# Reading a nanobody interface on an ankyrin repeat protein

An aspartate sits in a loop between a methionine and an arginine, offering both its backbone and its charged side chain to a partner. It belongs to our target, an ankyrin repeat domain-containing protein from Weeksellaceae.

Target sequence: MKKLFSASFILLLLATISAQEITSEIKMMFKNDDITNFKKIISPEMINKCYSIENSSYSLLALSIKMDRPKIFNKLIEEKANLHLICDDKSPLMYAAKYGNADFTQKLLEKGVDKNQKSAKGNTALYYANKYSHSEIIKMLQ

Starting nanobody: QVQLVESGGGLVQAGGSLRLSCAASGSISDFYRMGWYRQAPGKQRELVAAISYSGRISYADSVKGRFTLSRDNAKNTVYLQMNSLKPEDTAVYYCNVEAFKPYWGQGTQVTVSS

Structures and binding effects here are computed, and none has been tested experimentally. Numbering is sequential along each chain, without an antibody scheme. Every mutation is in the binder, and each variant is compared with the reference, the best design so far.

## 1. Phe31Met/Phe100Tyr

Phe31 in CDR1 makes a backbone hydrogen bond to target Arg69, while Phe100 in CDR3 rests against target Ile53, Glu54, Leu63 and Met67. Does this pair of mutations compromise binding?

Prediction: Yes, it does. No reliable binding arrangement emerges. Tyrosine's hydroxyl may suit that largely hydrophobic patch poorly, but either mutation could be responsible.

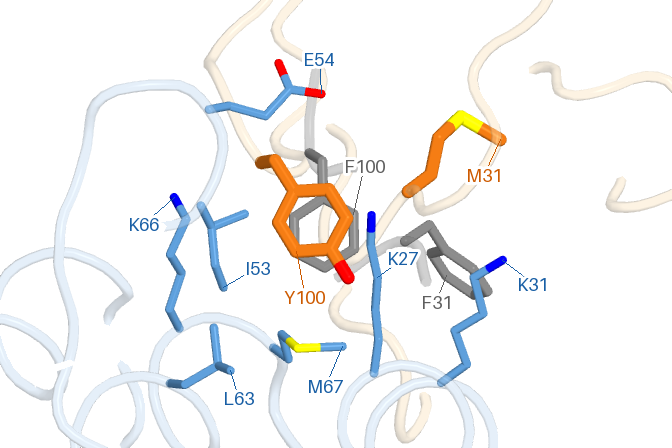
Phe31Met/Phe100Tyr near target Ile53, Leu63 and Met67, with old side chains gray, new ones orange and target residues blue. Here and below, any dashes link polar atoms that lie close in one sampled model; the text counts only contacts that most of the models share.

## 2. Tyr53Phe/Ser54Ala

In CDR2, Tyr53 lies against target Asp68 and Arg69, and Ser54 hydrogen-bonds to Asp68 and touches Pro70. Is binding better without their hydroxyls, or not?

Prediction: Not better; about the same, so the reference stays. Both positions keep their backbone bonds to Asp68. Serine's side-chain bond and binder Phe31's bond to Arg69 disappear, perhaps offset by a new one from binder Asp61 to target Ser135.

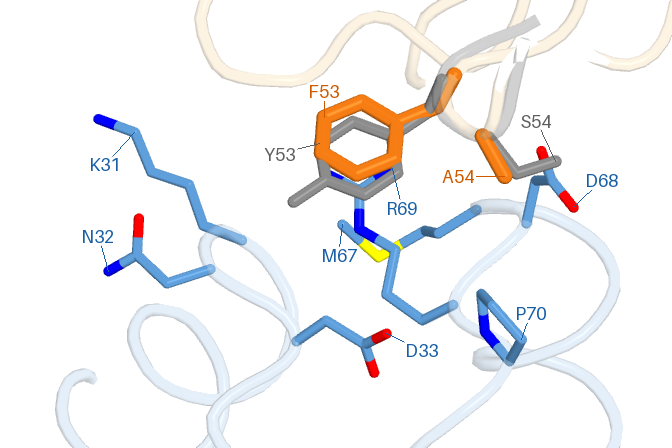
Tyr53Phe/Ser54Ala beside target Asp68, Arg69 and Pro70.

## 3. Met34Gln

Met34 in CDR1 has no consistent contact with the target. Does glutamine here improve the fit?

Prediction: Yes, binding improves, and this variant becomes the reference. Gln34 also stays clear of the target, so contacts do not explain the gain. An effect on the loop's shape is possible.

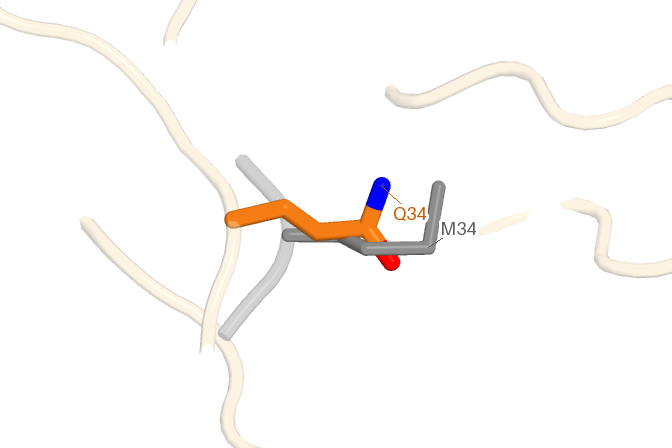
Met34Gln, with no target residue near enough to draw.

## 4. Ser29Arg/Arg56Met

Ser29 in CDR1 grazes target Lys31 and Arg69. Arg56 in CDR2 hydrogen-bonds to the backbone of target Tyr99 and Gly100. Do these mutations hurt binding?

Prediction: Yes, badly. Arg29 gains hydrogen bonds to target Asn32 and Arg69, but Met56 merely leans on target Gly100 and Asn101, and binder Phe100 loses target Leu63. Removing arginine's hydrogen-bond donors is a plausible cause, though not an isolated one.

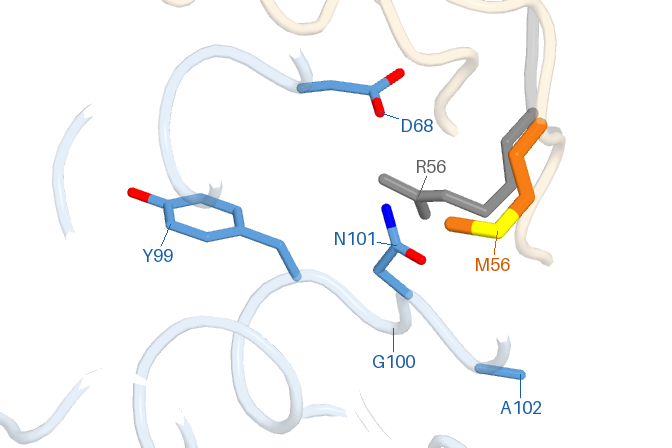
Arg56Met beside target Tyr99, Gly100 and Asn101.

## 5. Tyr59Thr/Glu98Ile

Tyr59 in CDR2 makes no lasting target contact, and Glu98 in CDR3 only brushes target Tyr99. Is replacing them harmful or helpful to the complex?

Prediction: Very harmful. The model cannot place the binder with confidence. Such sparse contacts do not explain the loss; either residue might support the binder's own structure.

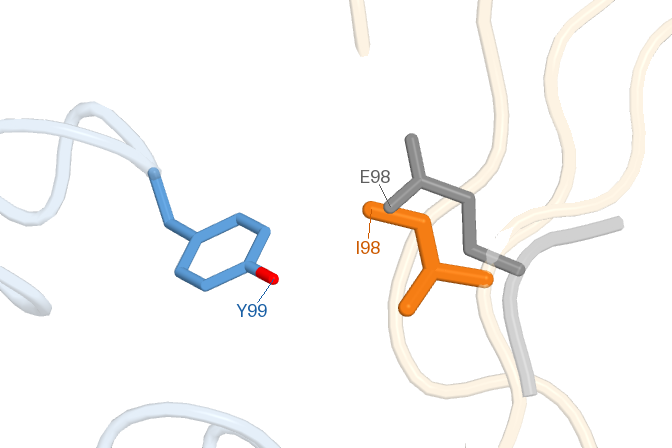
Glu98Ile near target Tyr99.

## 6. Arg33Leu

Arg33 in CDR1 lies against target Tyr99. Claim: leucine here makes a better binder. Agree or disagree?

Prediction: Disagree; it binds worse. Leucine still touches Tyr99, so contact alone seems insufficient. Arginine's long, flat-ended, positive side chain may suit an aromatic ring better.

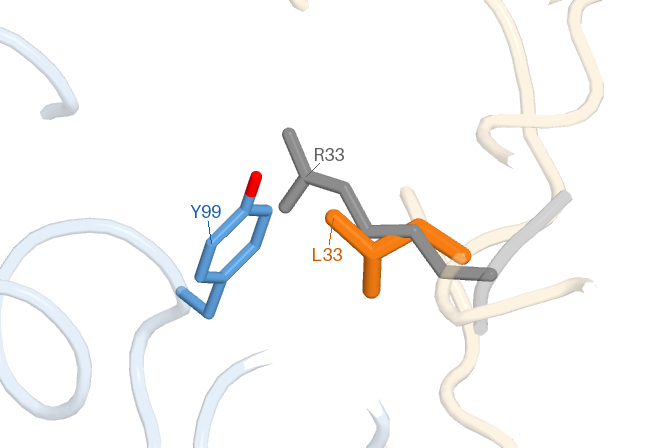
Arg33Leu against target Tyr99.

## 7. Tyr32Asn/Ser58Asn

Tyr32 in CDR1 hydrogen-bonds to target Lys66 and contacts Met67 and Tyr99. Ser58 in CDR2 has no regular target partner. Do asparagines at both positions compromise binding?

Prediction: No, they improve it, giving a new reference. Asn32 bonds to the backbone of Lys66 and still touches Met67, while Asn58 reaches the backbone of target Gly100. Binder Asp61 also bonds to target Ser135. Amides pair well with exposed backbone, which may explain the gain, but neither mutation earns the credit alone.

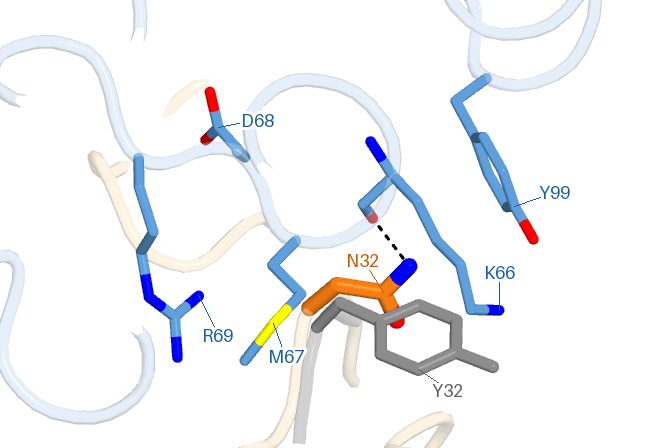
Tyr32Asn beside target Lys66, Met67 and Tyr99.

## 8. Tyr53Ser

Tyr53 now rests against target Asp33 and Arg69. Is binding better with serine, or not?

Prediction: It is worse. Ser53 hydrogen-bonds to Arg69, but the ring's packing is gone, and binder Arg56 loses its bond to target Tyr99. The broad aromatic surface is probably worth more than the new bond.

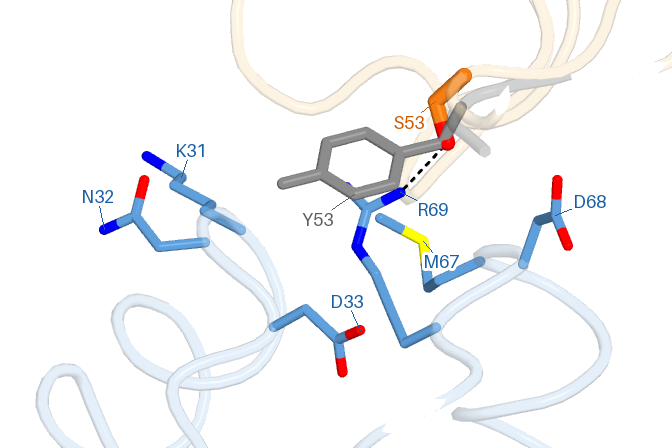
Tyr53Ser near target Asp33 and Arg69.

## 9. Ser29Pro/Asn32Ile

Ser29 bonds through its backbone to target Arg69, and binder Asn32 bonds to the backbone of target Lys66. Does this pair improve complementarity?

Prediction: No, binding worsens. Pro29 drops out of contact, and Ile32 touches target Lys66 and Met67 without a hydrogen bond. The lost polar contacts, from either position or both, likely outweigh binder Phe100's new contact with target Tyr58.

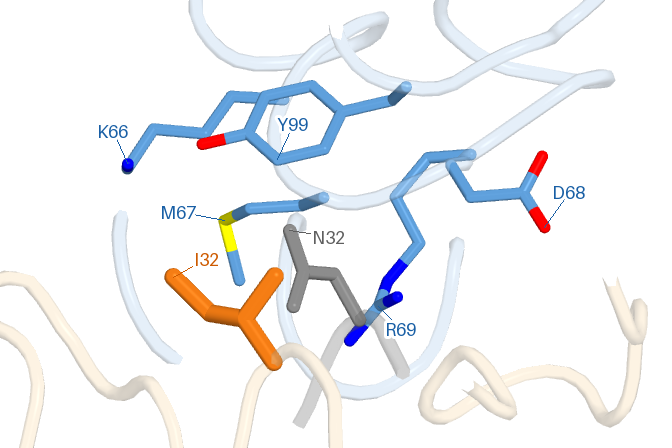
Asn32Ile beside target Lys66 and Met67.

## 10. Phe100Lys

Phe100 currently nestles against target Lys27, Ile53 and Met67. Does lysine here hurt binding?

Prediction: Yes, severely. No dependable placement of the binder is found. A flexible, positive side chain is presumably a poor substitute for a ring on a hydrophobic patch bordered by lysine.

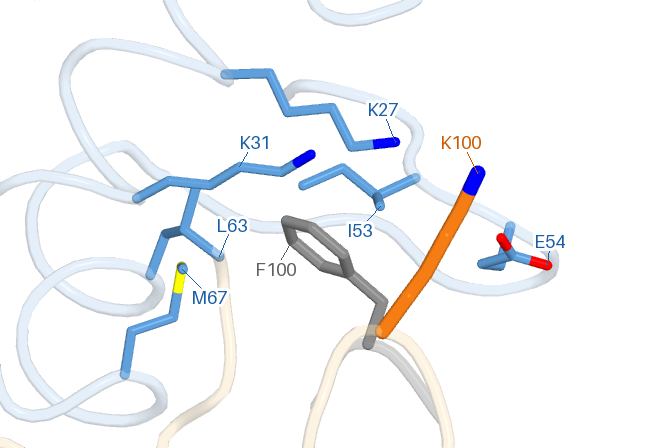
Phe100Lys laid onto the earlier design's pose, near target Lys27, Ile53 and Met67.

## 11. Arg33Asn/Ser54His

Arg33 contacts target Tyr99, while Ser54 grips target Asp68 through backbone and side chain. Is this pair of mutations harmful or helpful?

Prediction: Strongly harmful. The binder shifts, and Asn33 scarcely reaches Tyr99. His54 bonds to target Arg69 and the backbone of Met67, but the hydrogen bonds from binder positions 52 and 54 to Asp68 vanish. Histidine may be too bulky here, and shortening Arg33 may add to the cost.

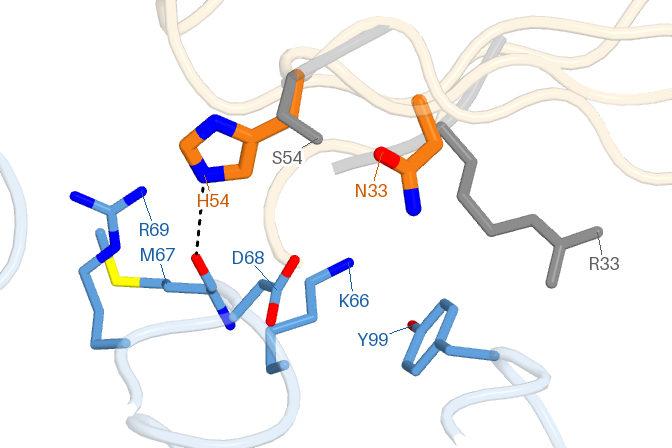
Arg33Asn/Ser54His near target Asp68, Arg69 and Tyr99, with the old binder laid onto the new pose.

## 12. Phe31Tyr/Ser52Asn

Phe31 now only skims target Arg69, and Ser52 in CDR2 hydrogen-bonds to target Asp68. Claim: this variant binds better than the reference. Agree or disagree?

Prediction: Disagree; it binds far worse. Asn52 keeps the Asp68 bond and Tyr31 makes a backbone bond to Arg69, yet binder Arg56 loses its bonds to target Tyr99 and Gly100. The larger residue at 52 may displace CDR2, though Tyr31 cannot be cleared.

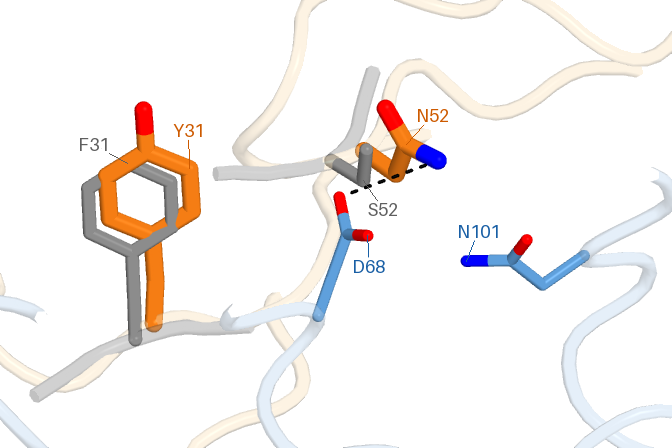
Phe31Tyr/Ser52Asn, with target Asp68 and Asn101.

## 13. Tyr53Lys

We return to Tyr53, lying against target Asp33 and Arg69. Does lysine compromise binding?

Prediction: Yes, it does. Lys53 bonds to the backbone of target Lys31 but brings positive charge close to Arg69. Repulsion probably compounds the loss of the ring, which serine also lacks and phenylalanine retains.

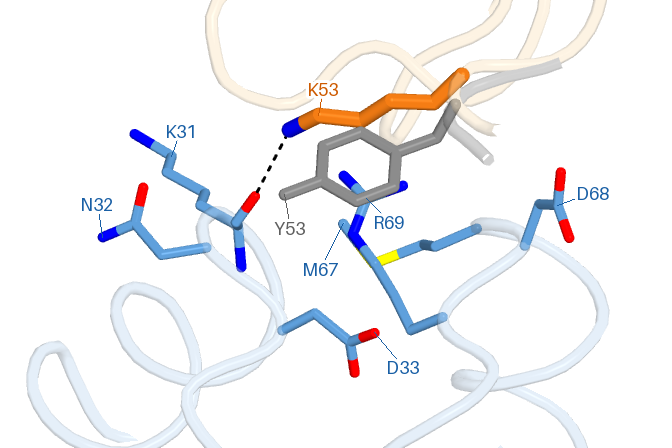
Tyr53Lys near target Lys31, Asp33 and Arg69.

## 14. Ser52Gly

Ser52 touches and hydrogen-bonds to target Asp68. Is binding better with no side chain here, or not?

Prediction: Much better, and this becomes the reference. Gly52 hardly meets Asp68, but binder Tyr53 regains its backbone bond to that residue. Binder Asn32 bonds to target Arg69, and Phe100 reaches target Tyr58, though it leaves Lys27 and Arg56 loses its Tyr99 bond. Extra room or flexibility may let the loops settle, consistent with the poor showing of the Asn52 variant.

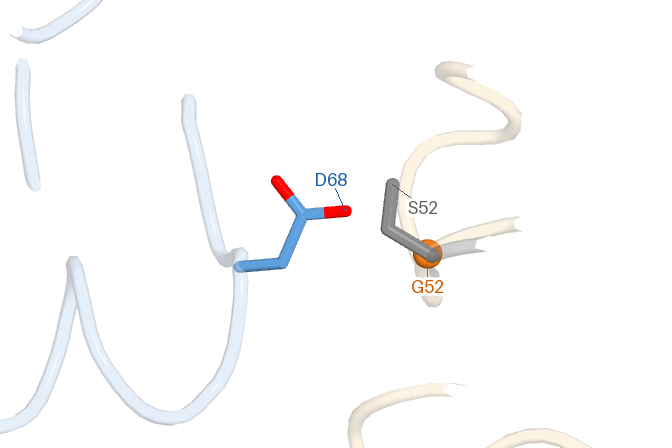
Ser52Gly beside target Asp68.

## 15. Asn32Asp/Gln34Met

Binder Asn32 touches target Met67 and bonds to Arg69, while Gln34 stays off the target. Does this pair improve complementarity?

Prediction: No, binding worsens sharply. Asp32 forms salt bridges with target Lys66 and Arg69, and binder Arg56 forms one with target Asp103. However, binder Glu98 loses its links to target Lys66 and Tyr99. Asp32 may compete with Glu98 for the lysine, and Met34, still out of contact, undoes an earlier favorable mutation.

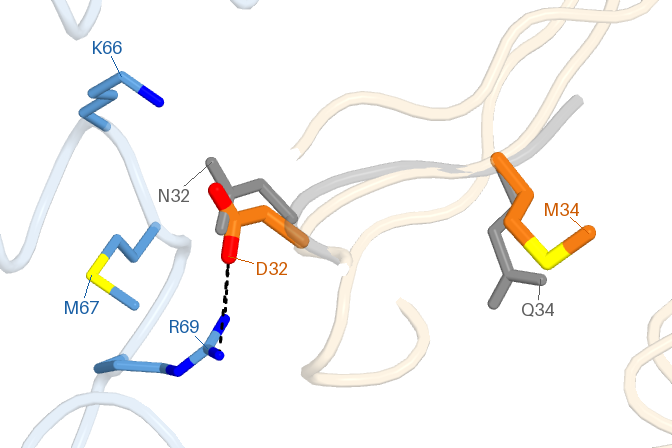
Asn32Asp/Gln34Met, with target Lys66, Met67 and Arg69.

## What does this target want?

The best design is variant 14, carrying Tyr32Asn/Met34Gln/Ser52Gly/Ser58Asn. It is predicted to bind far better than the start, with a confidently modeled interface.

Final sequence: QVQLVESGGGLVQAGGSLRLSCAASGSISDFNRQGWYRQAPGKQRELVAAIGYSGRINYADSVKGRFTLSRDNAKNTVYLQMNSLKPEDTAVYYCNVEAFKPYWGQGTQVTVSS

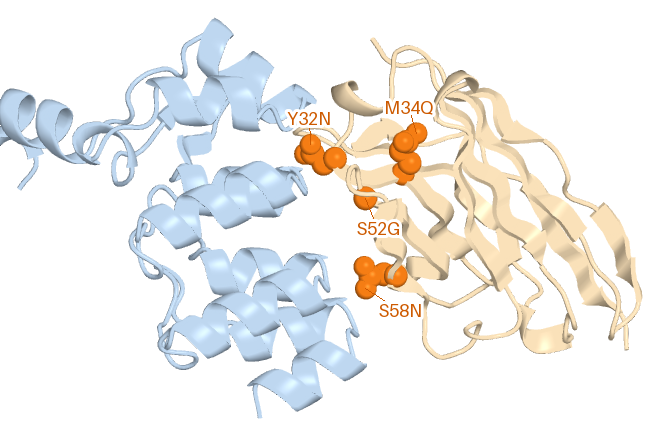
The final complex, with the target pale blue, the binder pale orange and side chains that differ from the start as orange spheres.

The predictions favor a binder that clasps the target's Lys66 to Pro70 stretch. CDR1 hydrogen-bonds to target Arg69, with neutral asparagine at binder position 32. CDR2 holds target Asp68 best with glycine at 52, an aromatic ring at 53 and a small residue at 54.

On one flank, binder Phe100 covers the hydrophobic patch around target Ile53, Leu63 and Met67. On the other, binder Arg56 and Asn58 hydrogen-bond to target Asn101 and Gly100. Binder Arg33 and Glu98 both engage target Lys66 and Tyr99, and Gln34 appears to help indirectly.

The predictions argue against lysine at binder position 100, serine or lysine at 53, and leucine at 33. Less certainly, since these come from paired mutations, they disfavor bulk at 52 or 54, isoleucine or aspartate at 32, and removing the charges at 56 or 98.